# Side-chain changes in a nanobody designed against a YpoC-like protein

The target is a YpoC-like domain-containing protein from Halolactibacillus, possibly a single domain of it.

Target sequence: MAHREPLFDYFDQQKPEIQALFDARRYKDAIEPMSKAVKHFKHLLYQLNAETDLEKNPESLQLKPINIKERLDYLDANLKQYHAFLQLETLYEEVEKLYAKKAIMDKMV

Starting nanobody, numbered sequentially along the chain: QVQLQESGGGLVQAGGSLRLSCAASGSFSGNYYLTWYRQAPGKQREWVATMLSDGDVDYASSVEGRFTLSRDNAKNTVYLQMNSLKPEDTAVYYCNLFYNAREYWGQGTQVTVSS

Structure prediction before any mutation:
């Protein structure tokens, strides 16, 4: 009875709102929802690794996207950029695949 | 080692208020995530709000401005104050704690908002 982590569903619900802000060129208004979405991504990533210290270097995590620190630093510096939103969407997809991989690994043990 | 117990649910009319409690049986200090989820019959579990160990709090857009998280450190209890309740807030509310590399769940408490 595995179920999807609720924050993945929440991001799916927030994506159209964030997209609409960028489509309307309301870049300053995108900062807050983008910042929340990045925060939620970090929670999902660290939770995947059973890590509660969000200040721990993400490159030290066992299950992680490639170049994760550089990609997170880019997001944090570019919350108003549409390209950052596209990168964030990709990161959510990558981490969700890692959740599926971990579920298979836990089943085999 | 931590056990979580939710309380404070019940039946309330639309526009009313309830305060849910999530009481922990042991101390949780250091880094943690404490999250409230809710699940209505036939629906997926929904994220409601999360508190980090530094006191930072984050809310789902559907409850922002109406719900408030707070913690009483002396009682190891986190509260979810729910104001301006709507029938769509009707659900079983679950407290979840991720602490010390482990995830803990409460049993849930029913909130029913009548129109």
């Amino acid at each position: 009875m595995a179920h999807r982590e609720p924050l993945f569903d929440y991001f799916d619900q927030q994506k159209p709102e964030i997209q609409a802000l960028f489509d309307a060129r309301r870049y300053k208004d995108a900062i807050e929802p983008m910042s929340k979405a990045v925060k939620h991504f970090k929670h999902l990533l660290y939770q995947l690794n059973a890590e509660t210290d969000l200040e721990k270097n993400p490159e030290s995590l066992q299950l992680k996207p490639i170049n994760i620190k550089e990609r997170l630093d880019y997001l944090d510096a570019n919350l108003k950029q549409y390209h950052a939103f596209l990168q964030l969407e990709t990161l959510y997809e990558e981490v969700e695949k890692l959740y599926a991989k971990k579920a298979i690994m836990d089943k085999m043990v | 080692q931590v056990q979580l117990q939710e309380s404070g649910g019940g039946l309330v009319q639309a526009g009313g208020s309830l305060r849910l409690s999530c009481a922990a049986s042991g101390s949780f200090s250091g880094n943690y995530y404490l999250t409230w989820y809710r699940q209505a019959p036939g629906k997926q579990r929904e994220w409601v709000a999360t508190m980090l160990s530094d006191g930072d709090v984050d809310y789902a857009s559907s409850v922002e401005g109406r719900f408030t998280l707070s913690r009483d450190n002396a009682k190891n209890t986190v509260y979810l104050q729910m104001n301006s309740l709507k029938p769509e807030d009707t659900a079983v509310y679950y407290c979840n704690l991720f602490y010390n590399a482990r995830e803990y769940w409460g049993q849930g408490t029913q909130v029913t908002v009548s129109s």

All structures and effects on binding described here are computed, not measured.

## The binder loops around target Gln47 and Thr52

The first variant carries p.Ala101Tyr in the binder's CDR3, and predicted binding goes down. Ala101 only grazes target Ala50 and Thr52. The tyrosine sits in a different pose, with its backbone hydrogen-bonded to target Gln47 and its ring against target Leu48, Tyr99 and Lys102. These new contacts come with a rearranged complex and bring no net benefit, so the starting design remains the baseline.

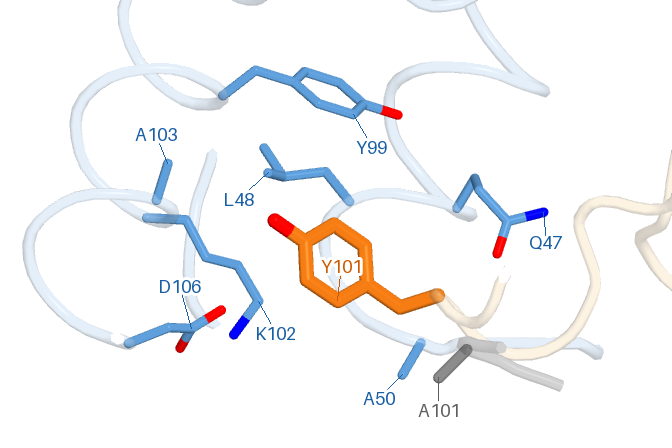
The p.Ala101Tyr change near target Gln47, Leu48, Tyr99 and Lys102, with the old binder laid onto the new pose, the old side chain gray, the new one orange and target residues blue. Each close-up shows one of several predicted models, with close polar atoms joined by dashes; some don't hold up in repeat predictions, and the text doesn't count them.

Once p.Tyr33Thr in CDR1 and p.Leu52Ser in CDR2 are introduced, the nanobody is predicted to be a far weaker binder. In the baseline, both residues rest on target Leu54, and Tyr33 also packs against target Thr52 and hydrogen-bonds to the backbone of target Glu51. The variant cannot be placed reliably. Two small polar side chains probably leave Leu54 poorly covered, although their separate effects are unknown, and neither is kept.

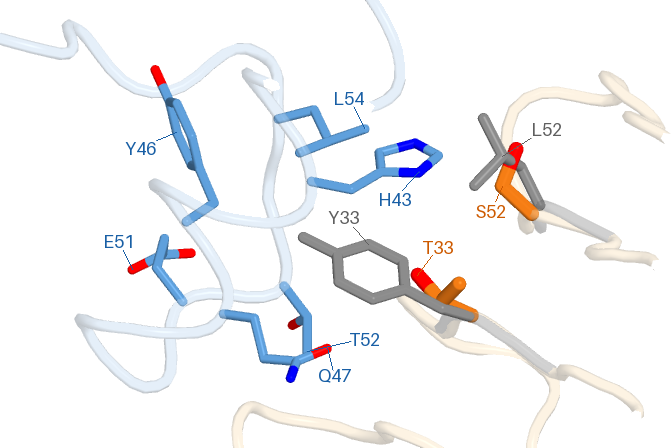
The p.Tyr33Thr and p.Leu52Ser changes laid onto the baseline pose, near target His43, Glu51, Thr52 and Leu54.

Set against the baseline, p.Asn31Asp in CDR1 gives worse predicted binding. Asn31 lies against target Thr52 and Asp53. The aspartate, in another pose, hydrogen-bonds to target His43 and Gln47 and contacts Thr52 and Leu54. A negative charge may be unwelcome beside target Asp53, which could account for the shift, and Asn31 is retained.

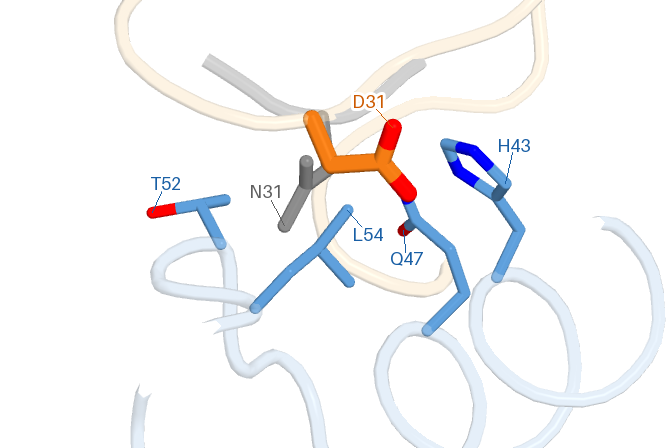
The p.Asn31Asp change near target His43, Gln47, Thr52 and Leu54, with the old binder laid onto the new pose.

With p.Asn100Ser introduced in CDR3, the computed affinity holds roughly steady. Asn100 makes only glancing contact with target Thr52, whereas the serine, in an altered pose, forms a backbone hydrogen bond to target Gln47. The asparagine side chain seems to contribute little, but replacing it offers no advantage and the baseline stands.

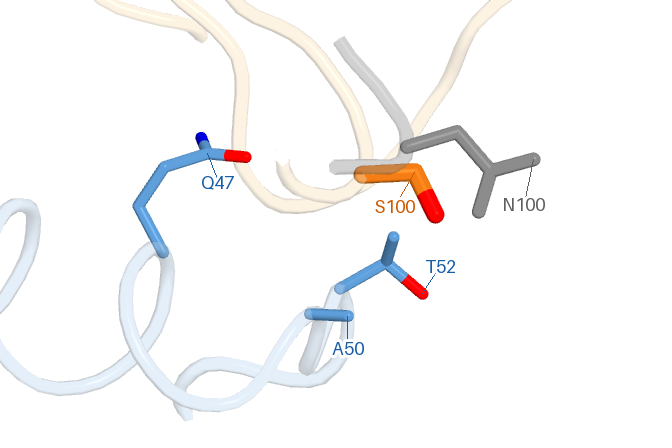
The p.Asn100Ser change near target Gln47, Ala50 and Thr52, with the old binder laid onto the new pose.

## The target's Lys36–His43 helix face and the flanking loops

Variant p.Leu52Tyr behaves in the prediction as an improved binder. At this CDR2 position, leucine contacts only target Leu54. Tyrosine keeps that contact, extends to target Lys39 and hydrogen-bonds to target His43. Elsewhere, binder Thr50 comes to rest on His43, while binder Phe98 loses contact with target Ala50 and Thr52. A ring with a polar tip appears well suited to a site that combines a leucine, the aliphatic stem of a lysine and a histidine. This variant becomes the baseline.

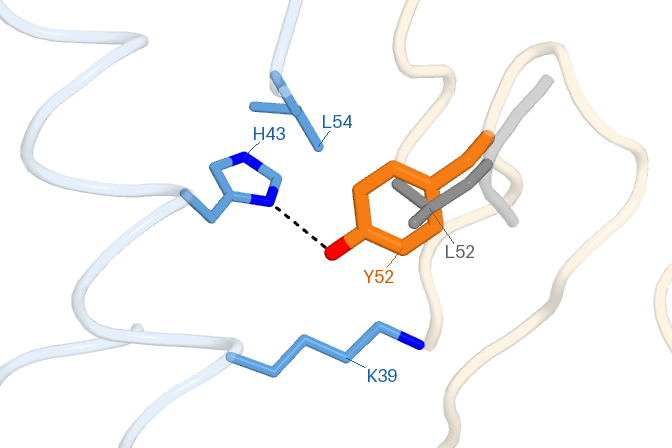
The p.Leu52Tyr change beside target Lys39, His43 and Leu54.

For p.Tyr59Gln, also in CDR2, predicted binding stays about where it was. Both residues hydrogen-bond to target Lys36 through their backbone, which probably explains why the side chain can be exchanged. The salt bridge from binder Glu64 to Lys36 disappears without evident cost. The change is not carried forward.

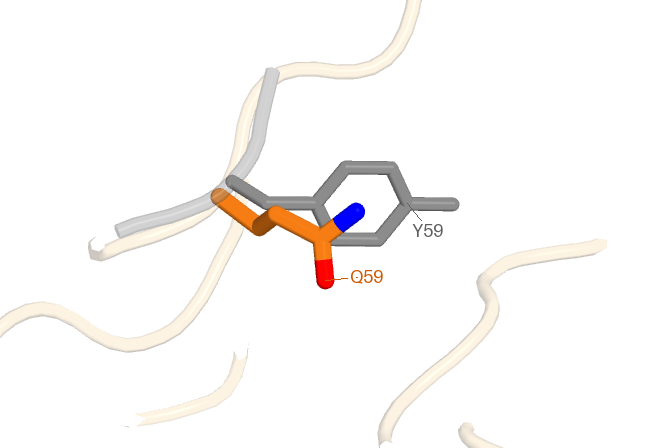
The p.Tyr59Gln change, with no target residue close enough to be drawn.

Once p.Phe98Tyr is introduced in CDR3, the modelled binder becomes far weaker. Phe98 packs against target Gln47, and with tyrosine there is no dependable model of the complex. The only addition is a hydroxyl group, so the ring tip may lack either the room or a hydrogen-bonding partner for it. Phe98 stays.

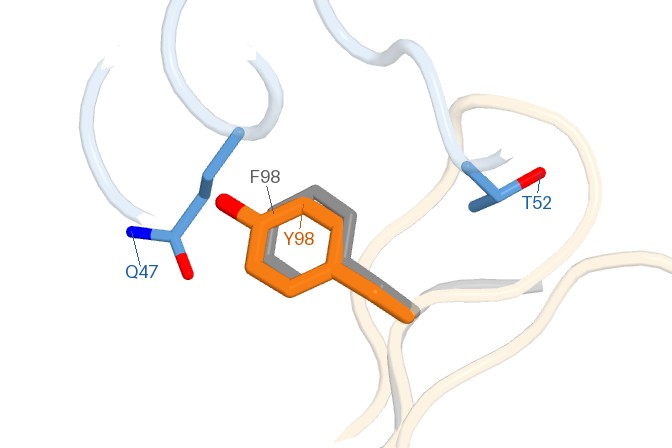
The p.Phe98Tyr change laid onto the baseline pose, near target Gln47 and Thr52.

Compared with the baseline, p.Tyr32Ile in CDR1 together with p.Ala101Leu in CDR3 is predicted to bind far worse. Tyr32 just brushes target Thr52, and Ala101 does the same at target Ala50. The variant finds no convincing placement. Such marginal contacts do not explain so large a loss, and the pair, which is discarded, does not show which change is responsible.

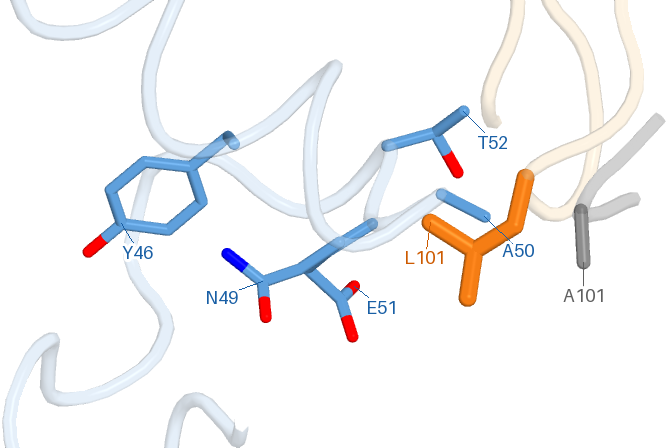
The p.Ala101Leu change laid onto the baseline pose, near target Tyr46, Ala50, Glu51 and Thr52.

With p.Asp58Ser introduced in CDR2, the expected affinity rises. Asp58 packs against target Lys36, forms a salt bridge with it and hydrogen-bonds to target His40. Serine keeps only the bond to His40. However, binder Asp54 gains a salt bridge to target Lys39, and binder Phe98 regains contact with target Ala50 and Thr52. The smaller side chain may let the binder settle more closely, which would outweigh the loss of a charge pair. Ser58 joins Tyr52 in the baseline.

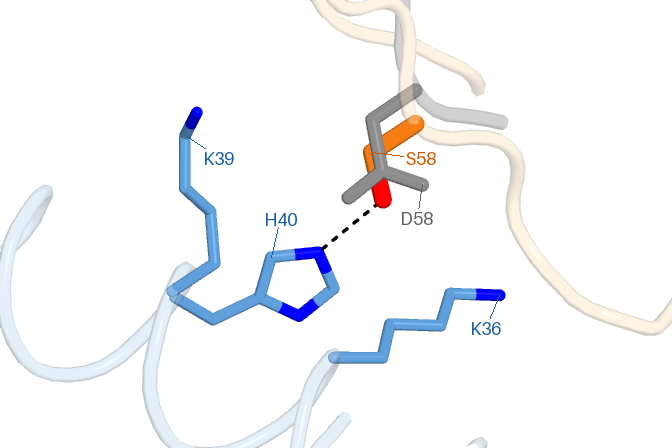
The p.Asp58Ser change beside target Lys36, Lys39 and His40.

## CDR1 and CDR2 along the target's His40–Leu54 stretch

Variant p.Tyr33Pro behaves as a severely compromised binder in the prediction. In the current baseline, Tyr33 lies against target His43, Gln47, Thr52 and Leu54 and still hydrogen-bonds to the Glu51 backbone. With proline, the binding mode is unresolved. Proline removes the broad aromatic surface and restricts the CDR1 backbone, and either effect could be damaging. The baseline is unchanged.

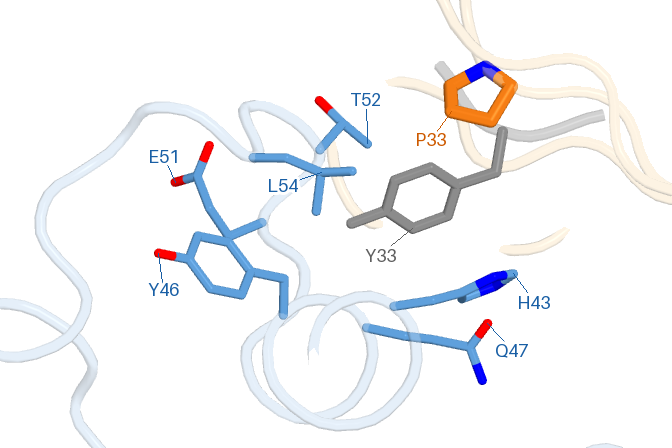
The p.Tyr33Pro change laid onto the baseline pose, near target His43, Gln47, Glu51, Thr52 and Leu54.

When p.Asn31Ser is paired with p.Tyr33Phe in CDR1, predicted binding goes up. Like the asparagine, Ser31 contacts target Thr52 and Asp53 and bonds to Thr52 through its backbone. It also adds side-chain hydrogen bonds to Thr52 and to the Asp53 backbone. Phe33 gives up the bond to target Glu51 but preserves the packing against His43, Gln47, Thr52 and Leu54. This suggests that a short hydroxyl fits the target loop at position 31 and that the ring is what matters at position 33. Neither change can be credited alone, and both enter the baseline.

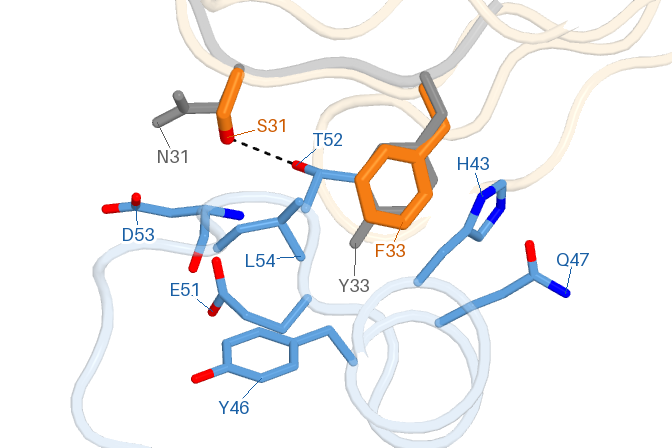
The p.Asn31Ser and p.Tyr33Phe changes beside target His43, Gln47, Thr52, Asp53 and Leu54.

Once p.Tyr52Pro and p.Tyr59Ile are introduced in CDR2, the nanobody is expected to be a much weaker binder. Baseline Tyr52 spans target Lys39, His43 and Leu54, while Tyr59 bonds to target Lys36 through its backbone. No trustworthy pose emerges for the variant. Since position 59 tolerates glutamine, the proline is the likelier cause, although isoleucine is untested on its own. Both changes are dropped.

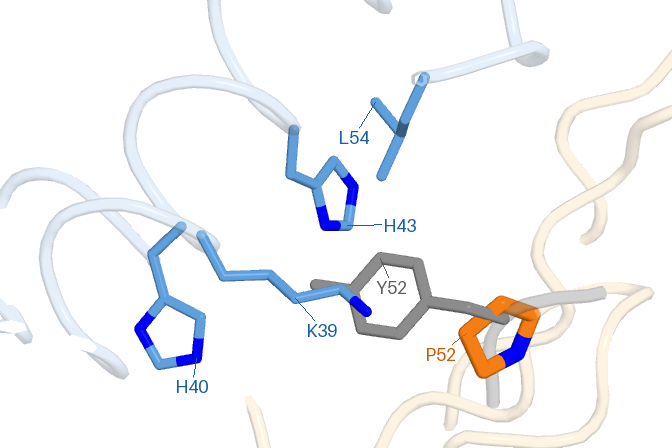
The p.Tyr52Pro change laid onto the baseline pose, near target Lys39, His40, His43 and Leu54.

Relative to the baseline, p.Ser58Asn gives far worse computed binding. Ser58 hydrogen-bonds to target His40, and the asparagine variant cannot be positioned with any certainty. Size alone is an incomplete explanation, because the similarly sized aspartate supports a bound pose in earlier baselines. Asparagine may bring back that bulk without the compensating attraction to target Lys36. Serine is retained.

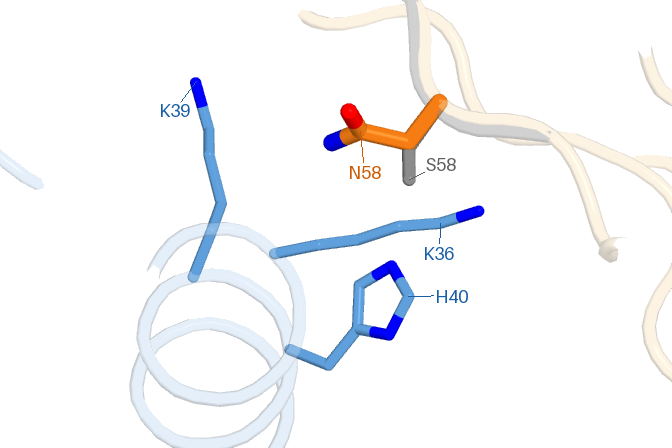
The p.Ser58Asn change laid onto the baseline pose, near target Lys36, Lys39 and His40.

With p.Ser31Lys and p.Phe33Leu introduced in CDR1, the predicted affinity falls sharply. The changes remove the serine hydroxyl that bonds to target Thr52 and Asp53, along with the ring that lies between target His43 and Leu54. The resulting complex is poorly defined. Lysine may be too long for the close polar contacts, and leucine may not substitute for a flat ring, but the two effects cannot be separated. Neither change is adopted.

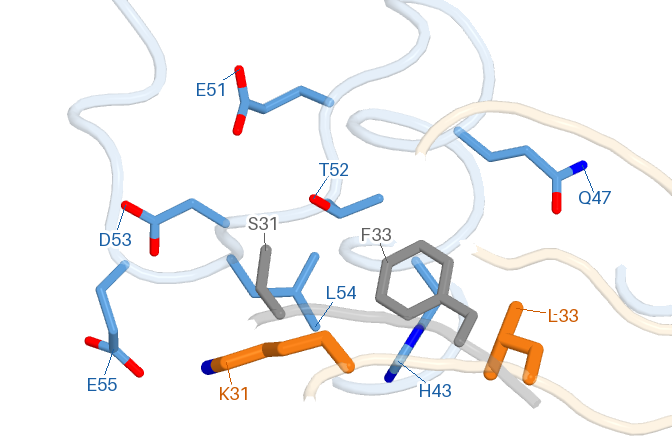
The p.Ser31Lys and p.Phe33Leu changes near target His43, Gln47, Thr52, Asp53 and Leu54.

## The binder's aromatic residues near target His43 and Leu54

Variant p.Tyr52Arg is modelled as a greatly compromised binder. Tyr52 packs against target Lys39, His43 and Leu54 and hydrogen-bonds to His43, whereas arginine yields no credible arrangement. The site accepts leucine and prefers tyrosine, so it appears to need an uncharged, largely hydrophobic side chain. A positive charge next to Lys39 would be a poor match, and Tyr52 stays.

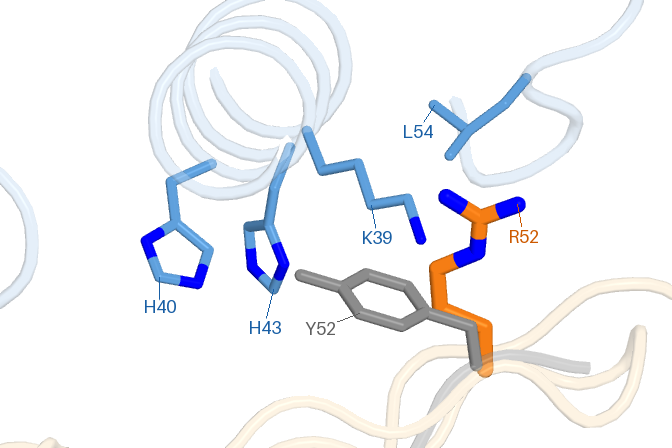
The p.Tyr52Arg change near target Lys39, His40, His43 and Leu54.

For p.Phe33Gly in CDR1 combined with p.Tyr59Arg in CDR2, predicted binding goes down steeply. Glycine leaves no side chain to meet target His43, Gln47, Thr52 and Leu54. Arginine could in principle keep the backbone bond of position 59, but it would add a positive charge in the vicinity of target Lys36. The variant has no reliable pose. Loss of the ring is a plausible cause, though not an isolated one, and the pair is set aside.

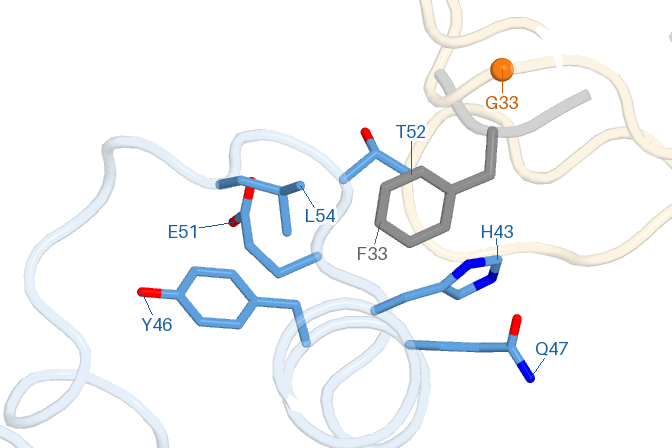
The p.Phe33Gly change laid onto the baseline pose, near target His43, Gln47, Thr52 and Leu54.

Once p.Phe33His alone is introduced, the computed binder again becomes far weaker. The packing of Phe33 against target His43, Gln47, Thr52 and Leu54 gives way to an uncertain placement. Histidine is aromatic, but it is smaller and more polar than phenylalanine or tyrosine. Position 33 therefore seems to require a hydrophobic six-membered ring, and phenylalanine is kept.

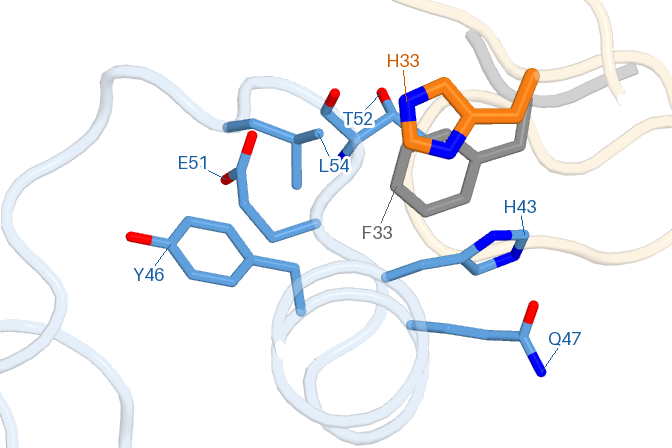
The p.Phe33His change laid onto the baseline pose, near target His43, Gln47, Thr52 and Leu54.

Against the baseline, p.Tyr52Met in CDR2 with p.Phe98Tyr in CDR3 is predicted to be far worse. Methionine lacks the ring and hydroxyl that Tyr52 presents to target His43, and the second change alters the ring that rests on target Gln47. No well-supported complex results, and the baseline stands. Because p.Phe98Tyr is already very damaging alone in an earlier baseline, this variant says little about methionine.

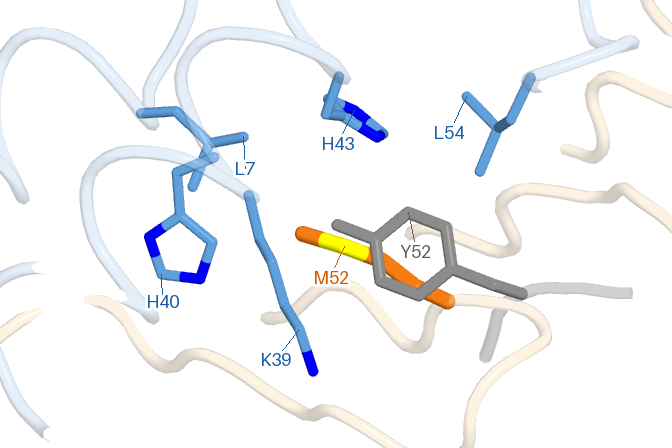
The p.Tyr52Met change near target Lys39, His40, His43 and Leu54.

With p.Tyr32Leu introduced in CDR1, the modelled affinity drops markedly. Tyr32 has only slight contact with target Thr52, yet the leucine variant has no secure pose. The contacts do not account for this. Tyr32 may support the loop conformation that presents binder Ser31 and Phe33, which would also fit the loss seen in the variant containing isoleucine here. The tyrosine is retained.

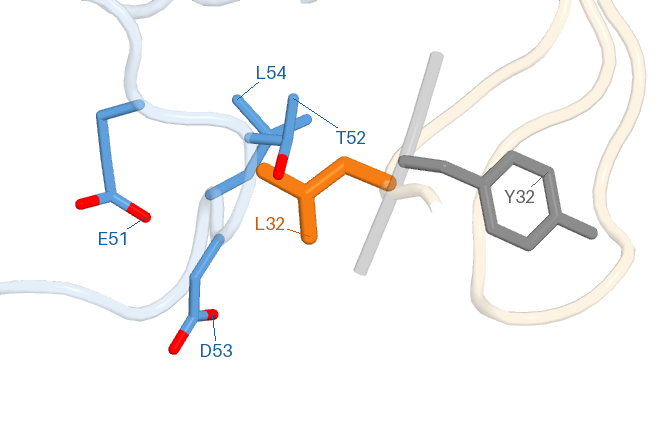
The p.Tyr32Leu change laid onto the baseline pose, near target Glu51, Thr52, Asp53 and Leu54.

## The interface as a whole

The best design carries p.Asn31Ser, p.Tyr33Phe, p.Leu52Tyr and p.Asp58Ser. It is predicted to bind far better than the starting nanobody, and its interface is modelled with confidence.

Final sequence: QVQLQESGGGLVQAGGSLRLSCAASGSFSGSYFLTWYRQAPGKQREWVATMYSDGDVSYASSVEGRFTLSRDNAKNTVYLQMNSLKPEDTAVYYCNLFYNAREYWGQGTQVTVSS

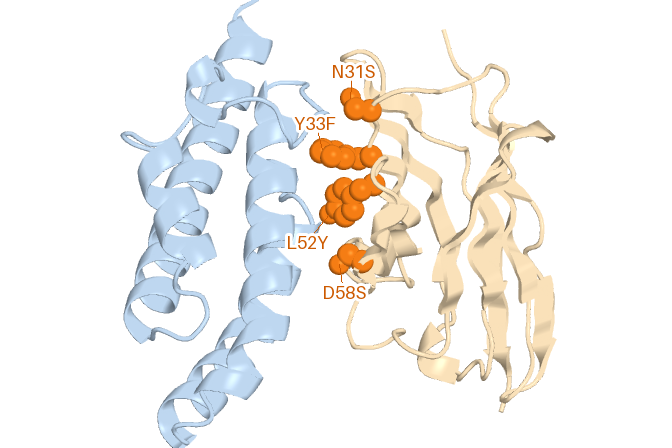
The whole final complex, with the target pale blue, the binder pale orange and the side chains that differ from the start shown as orange spheres.

The predictions favor an aromatic centre over target His43, Gln47 and Leu54. Binder position 33 suits phenylalanine or tyrosine, position 52 does best with a tyrosine that hydrogen-bonds to His43, and position 98 prefers phenylalanine against Gln47. On either side they favor small hydroxyl groups: Ser58 at target His40, and Ser31, assessed only together with Phe33, at the target's Thr52–Asp53 loop.

Other modelled contacts come from residues that are never varied, so their importance is untested. Binder Asp54 and Asp56 pair with target Lys39, and binder Glu64 pairs with Lys36 despite lying near target Glu32. Framework residues Tyr37, Arg45, Trp47, Ala60 and Ser61 together cover target Pro6, Leu7 and Tyr10. Binder positions 59 and 100 show some latitude, accepting glutamine and serine respectively.

The predictions disfavor proline or histidine at binder position 33, arginine at 52, asparagine at 58, tyrosine at 98 or 101, aspartate at 31 and leucine at 32. Overall, they favor keeping the aromatic residues, including Tyr32 with its slight contact, and placing short polar side chains beside them without displacing the binder from its pose.